How does an antibody grip a mostly helical surface where leucines, valines and alanines lie among lysines and aspartates? This site on a tail fiber protein from Pseudomonadota poses that problem: oily side chains must be covered in the company of charged ones. All structures and outcomes in this ranked series of variants are computational estimates, and none has been measured.

Target sequence: MQSIETHETNPSVDDNSVTLDTPISRGKTTINTLNLRKPQSGELRGVQLIELLNMDVATLIKILPRITSPSITAPEAAGMDPADLLACGSKISAFLLQKSVKTDVCLVA

Starting antibody Fv: VH: QVQLVQSGAEVKKPGSSVKVSCKASGGSFRTSVINWVRQAPGQGLEWMGGILPIISKTNYAQKFQGRVTITADKSTSTAYMELSSLRSEDTAVYYCARIQVTFGDKLETMEVWGQGTTVTVSS VL: QSVLTQPPSASGTPGQRVTISCSGSSSIMGLFSINWYQQLPGTAPKLLIYDNNKRPSGVPDRFSGSKSGTSASLAISGLQSEDEADYYCAAQFVALALAVFGGGIKLTVL

Structure prediction before any mutation:
Amino acid sequence: MQSIETHETNPSVDDNSVTLDTPISRGKTTINTLNLRKPQSGELRGVQLIELLNMDVATLIKILPRITSPSITAPEAAGMDPADLLACGSKISAFLLQKSVKTDVCLVA
Amino acid sequence: QVQLVQSGAEVKKPGSSVKVSCKASGGSFRTSVINWVRQAPGQGLEWMGGILPIISKTNYAQKFQGRVTITADKSTSTAYMELSSLRSEDTAVYYCARIQVTFGDKLETMEVWGQGTTVTVSS
Amino acid sequence: QSVLTQPPSASGTPGQRVTISCSGSSSIMGLFSINWYQQLPGTAPKLLIYDNNKRPSGVPDRFSGSKSGTSASLAISGLQSEDEADYYCAAQFVALALAVFGGGIKLTVL
Repeated sequence: MQSIETHETNPSVDDNSVTLDTPISRGKTTINTLNLRKPQSGELRGVQLIELLNMDVATLIKILPRITSPSITAPEAAGMDPADLLACGSKISAFLLQKSVKTDVCLVA
Repeated sequence: QVQLVQSGAEVKKPGSSVKVSCKASGGSFRTSVINWVRQAPGQGLEWMGGILPIISKTNYAQKFQGRVTITADKSTSTAYMELSSLRSEDTAVYYCARIQVTFGDKLETMEVWGQGTTVTVSS
Repeated sequence: QSVLTQPPSASGTPGQRVTISCSGSSSIMGLFSINWYQQLPGTAPKLLIYDNNKRPSGVPDRFSGSKSGTSASLAISGLQSEDEADYYCAAQFVALALAVFGGGIKLTVL
């Protein structure tokens, strides 16, 4: 199906990144881009999947410190611009929705 | 007030392409999903794909994968749907629809539909 | 292969309550929000119900929605002649720009 993608990998370009509209300040430095990764099972401890899929704000603030690079703190996540938080939530939803569910919807003509 | 205005009707020959525009006014375009839905004469609504501009996320219905390209221009608040290799069965009204992405519990919805664009494919 | 299944038609008389159904897989019905749309001939669809059971401003409360298990329902009480239209259920996962529509149901008001 997508043989071209195996030859076009770009390790320096990451679909899992969010460029922040409002950079996070850390004294003399700022975080302008967050890289998100798919959570491991242990990182979902204390987090309900349905809350993440619905982009519950308290749940997003809890998970982001565990899966961002650079790792942000819960207070930093709580202070994020809402558009930036929404972008993160959408990326997380993409990690968590099983391929079989997407295939069922995308196969409907 | 949020409105979606689509480009005008088109008549196309088989094998050609069509690109329909959908200009949004009002609201937050970047954090909205723009869906593309078509309806052939006497038929039901058929989702073609959608785009969320803030993360450049695009999904397509499998039936249209490879023939449809959905894009968004954030600077003009305009979404585009291009359908290639047109056939007579692609004759339909093409709608765009916009819904605001929100967190958690939704108290109200901001879903708006464009007026539709008639595309006729005939030889 | 429709992901969402609706009966093709329904009918009623003015003043009646009618119920229109929509069914899908447990994964779609459990994870996606169900919306209902009314479409009058020659017009764009109009949202009647979002997020399973919520009404947008301006939609009369005689329209109500519910979802249970793998089934969703649109109920129309106090049926009026102008309710004669096509009705669609749709499943949406808005954060991922995913949607699917049922085949639609023609409601005739006798």

HC and LC mark the antibody's heavy and light chains, and residues without either label belong to the target. Numbering runs sequentially along each chain.

What happens with LC F32H, in CDR-L1?

The change is predicted to be tolerated, and the starting design remains the running best. Phenylalanine rests against V101 and V105, whereas histidine only grazes I50, L53 and N54 in a shifted pose. New packing elsewhere, including HC L107 against M55, may offset the loss.

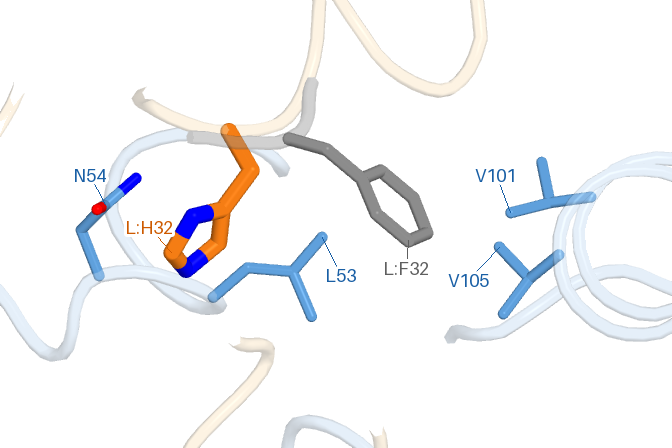
LC F32H is shown with the old side chain gray, the new one orange, and target L53, N54, V101 and V105 blue. In every panel, a dashed line is a polar contact in that particular model; the description keeps to bonds found in a majority of the models.

How does the charge reversal HC K57D fare in CDR-H2?

It outperforms the starting design in silico and becomes the running best. The lysine sits near the similarly charged K102, while aspartate forms a salt bridge with K91. Trading repulsion for attraction probably explains the gain, and HC T31 also settles against L86.

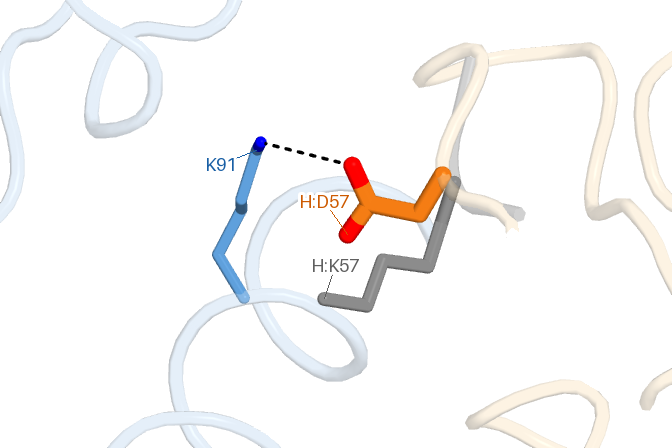
HC K57D is shown with target K91.

What does HC V101E do in CDR-H3?

It is predicted to be damaging and is dropped. Valine lies against L86, but glutamate finds no lasting partner, and the backbone hydrogen bonds from HC G104 to N54 and M55 disappear. A carboxylate is costly to strip of water, so it likely suits this leucine poorly.

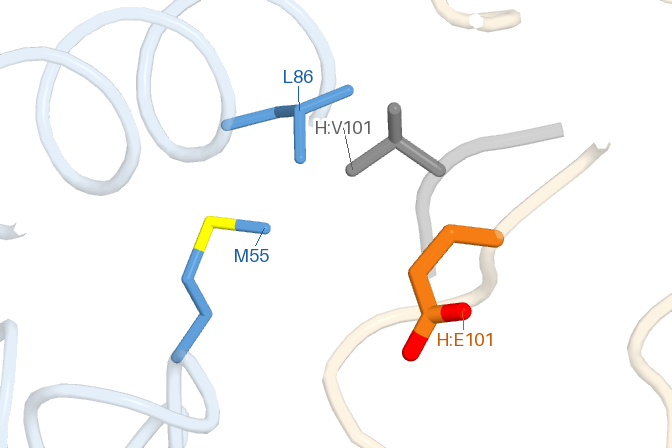
HC V101E is shown with target M55 and L86.

What follows from removing a CDR-L1 side chain with LC L31G?

The variant underperforms the running best in silico. Leucine only brushes L53, L97 and V101, and glycine keeps no stable contact. Even that light touch may matter, or glycine may loosen the loop.

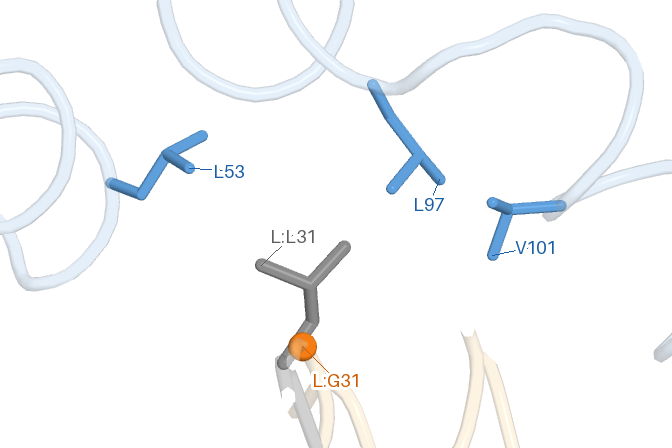
LC L31G is shown with target L53, L97 and V101.

How does a positive charge fare in CDR-H3, with HC V101K?

This change is predicted to be severely damaging. Like glutamate, lysine gives up the packing on L86 without finding a replacement, and the salt bridge from HC D57 to K91 is also lost. Since both charges do poorly, the position appears to prefer a nonpolar side chain.

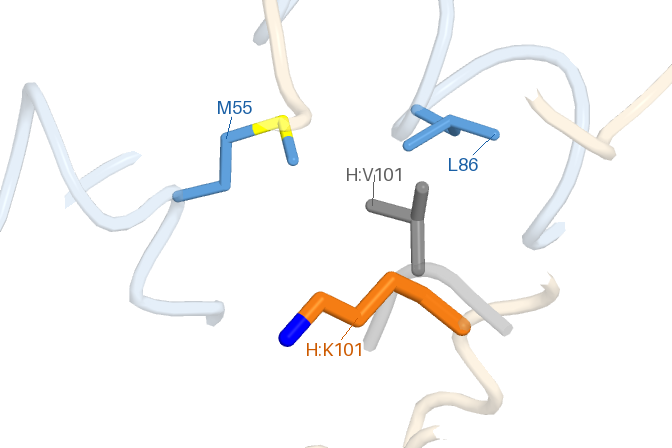
HC V101K is shown with target M55 and L86.

What about LC I28D, in CDR-L1?

In silico, it underperforms the running best. Isoleucine skims V101, D104 and V105, while aspartate presses on V101 and brings its negative charge near D104. The pose shifts and HC D57 parts from K91, possibly because of that repulsion.

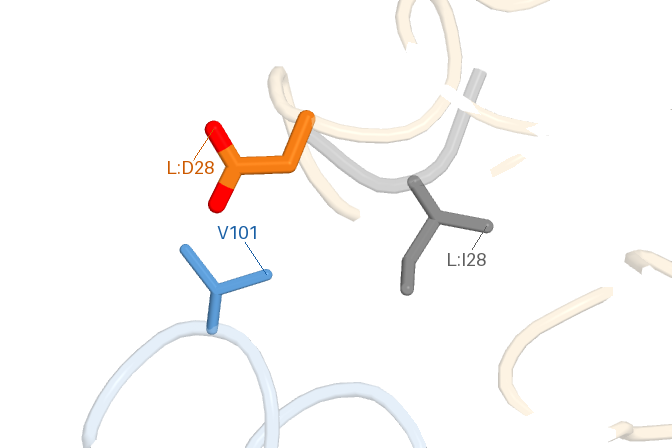
LC I28D is shown with target V101, with the old binder overlaid on the new pose.

What comes of a longer side chain in CDR-H2, with HC I54M?

The change is predicted to be damaging and is set aside. Isoleucine covers A83 and A87, whereas methionine reaches L86 and A87. HC V101 loses its own hold on L86, and the salt bridge to K91 breaks, suggesting that the extra length disturbs the neighbors.

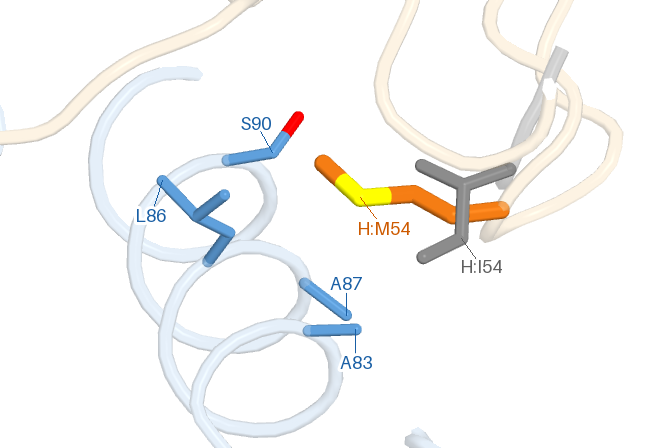
HC I54M is shown with target A83, L86, A87 and S90.

And a shorter one, with HC I54V?

This change is predicted to be advantageous and joins HC K57D in the running best. Valine keeps A83 and A87, while HC L52 meets L86, HC W47 meets A109, and HC N59 hydrogen-bonds to K102. Some contacts go, including HC F103 with L60. A compact branched side chain may let the loop sit better on the helix. The new HC W47 and HC N59 contacts also appear with methionine, so they alone cannot explain the gain.

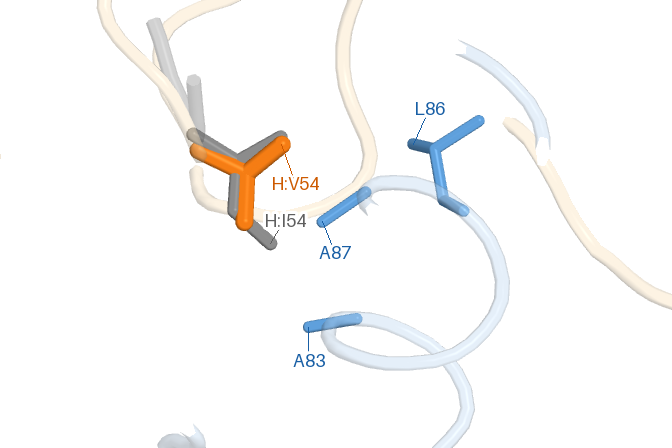
HC I54V is shown with target A83, L86 and A87.

How does LC F93H play out in CDR-L3?

It underperforms the running best in silico. Phenylalanine lies against L53 and S93, and histidine exchanges that packing for a hydrogen bond to the L53 backbone. The polar bond apparently does not repay the lost nonpolar cover.

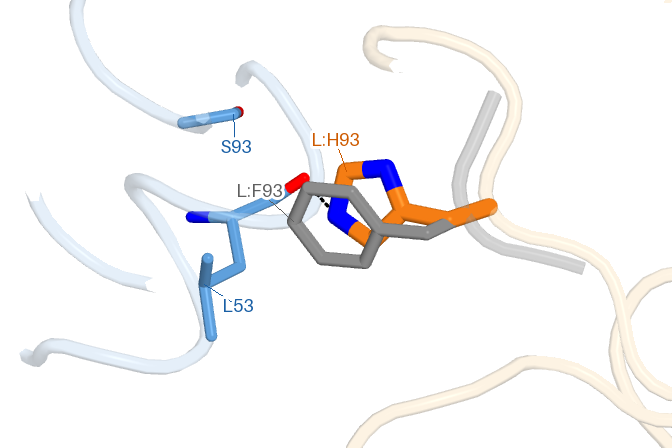
LC F93H is shown with target L53 and S93.

What is the effect of LC L96Y, in the same loop?

It is predicted to be highly damaging. Leucine nestles against S93, A94 and L97. Tyrosine retains A94 but leaves the others for K102, which it touches and hydrogen-bonds to. HC L52 also loses L86 and HC V54 loses A83, so the bulky ring may unsettle the wider fit.

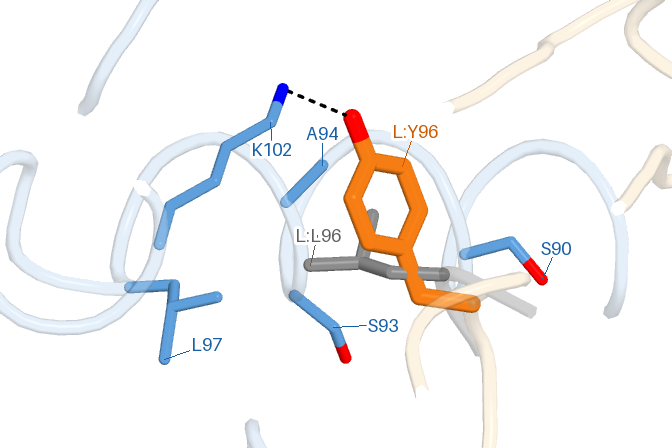
LC L96Y is shown with target S90, S93, A94, L97 and K102.

What does an aromatic ring do in CDR-H2, with HC I55Y?

The computed outcome is about level, and the running best stands. Isoleucine contacts A87 and K91, while tyrosine turns to V18. That new partner may compensate for the old ones and for lost CDR-H3 contacts, such as HC V101 with L86.

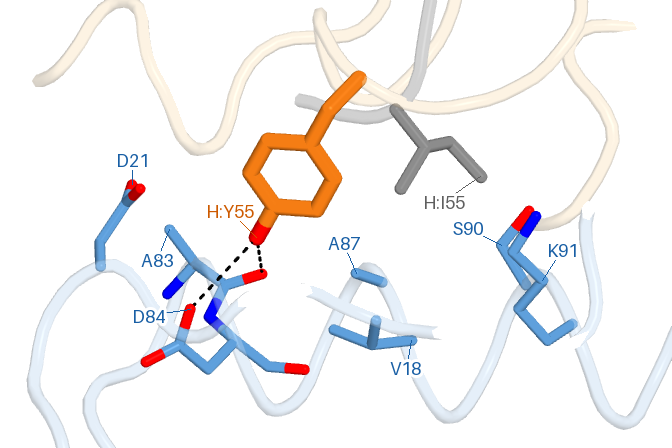
HC I55Y is shown with nearby target residues including V18, A87 and K91.

What happens when HC E108Q removes a charge from CDR-H3?

The variant outperforms the running best in silico and replaces it, carrying HC K57D and HC I54V along. Neither glutamate nor glutamine holds a steady contact with the target, and some packing disappears elsewhere, including HC V101 on L86 and HC F103 on M55. The contacts do not explain this gain.

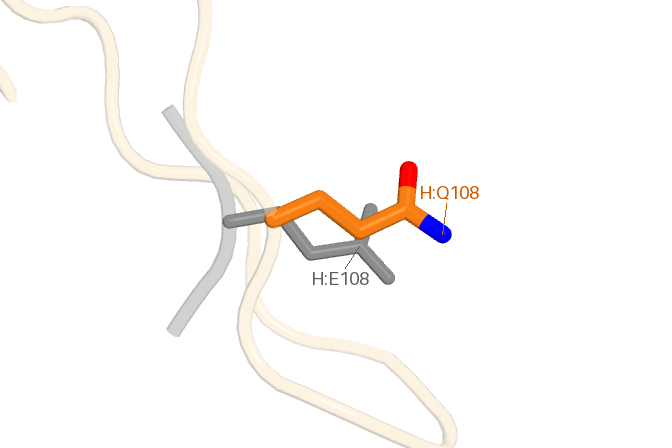
HC E108Q is shown with no target residue near enough to draw.

How does added bulk fare in CDR-L3, with LC A99W?

It is predicted to be damaging and is not kept. Tryptophan, like alanine, makes only glancing contact with V105 and A109. Elsewhere, HC L52 and HC V54 lose L86 while HC V101 regains it, so any cost of the larger ring is probably indirect.

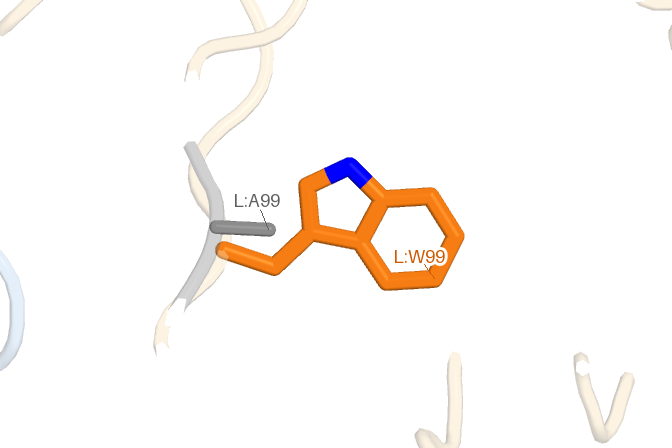
LC A99W is shown with no target residue near enough to draw.

What about HC I55M, in CDR-H2?

This change is predicted to be tolerated, leaving the running best as it is. Methionine covers A87 and K91 just as isoleucine does. The salt bridge from HC D57 to K91 is lost, perhaps balanced by new packing of HC L107 against M55.

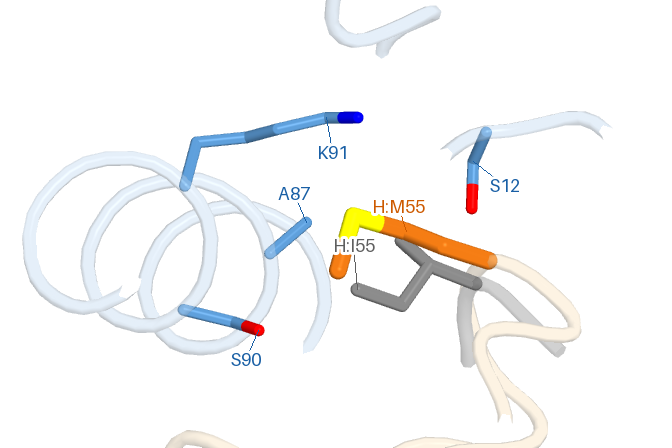
HC I55M is shown with target S12, A87, S90 and K91.

What does LC V94I do in CDR-L3?

The trial is neutral in silico, and the change is not carried forward. Both side chains merely graze M55, so the added carbon seems to have little to bury.

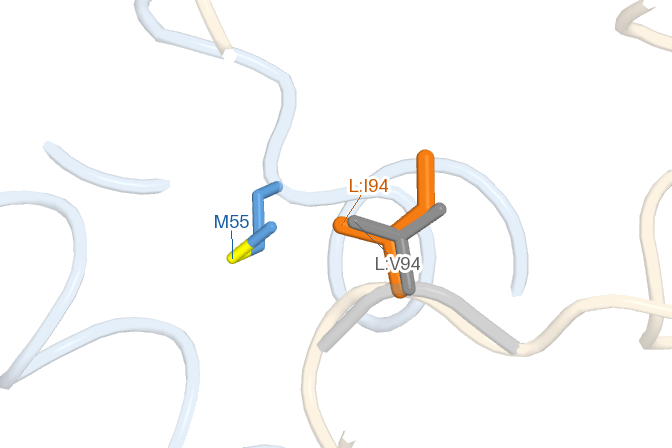
LC V94I is shown with target M55.

Which design ranks best overall?

The one combining HC K57D, HC I54V and HC E108Q does. It far outperforms the start in silico, and its interface is predicted with confidence.

Its sequence: VH: QVQLVQSGAEVKKPGSSVKVSCKASGGSFRTSVINWVRQAPGQGLEWMGGILPVISDTNYAQKFQGRVTITADKSTSTAYMELSSLRSEDTAVYYCARIQVTFGDKLQTMEVWGQGTTVTVSS VL: QSVLTQPPSASGTPGQRVTISCSGSSSIMGLFSINWYQQLPGTAPKLLIYDNNKRPSGVPDRFSGSKSGTSASLAISGLQSEDEADYYCAAQFVALALAVFGGGIKLTVL

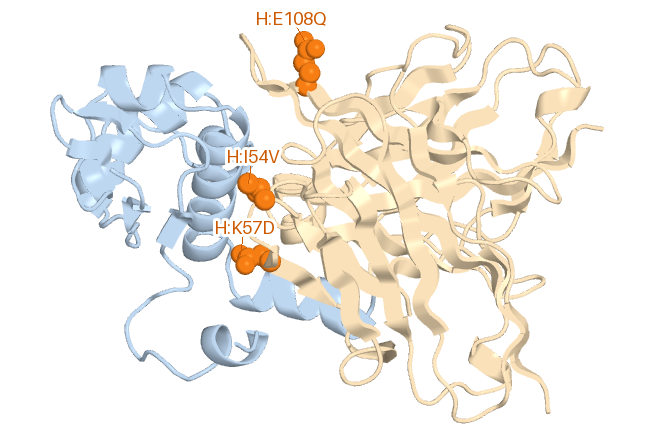
The whole final complex shows the target in pale blue, the binder in pale orange, and the side chains that differ from the start as orange spheres.

What, then, does this target want from a binder?

The predictions favor well-sized nonpolar side chains on the helices: valine at HC 54 against A83, L86 and A87, phenylalanine at LC 93 against L53, and leucine at LC 96 against S93, A94 and L97. HC F103 also spans V57, P82, L85 and L86, and HC R30 pairs with D21, though no trial varies either. Among charged positions, the predictions favor aspartate at HC 57 facing K91, and neutral glutamine over glutamate at HC 108. HC 55, LC 32 and LC 94 accept the changes tried.

They disfavor either charge at HC 101, an acid at LC 28 near D104, glycine at LC 31, methionine at HC 54, a polar ring at LC 93, and large aromatics at LC 96 or LC 99.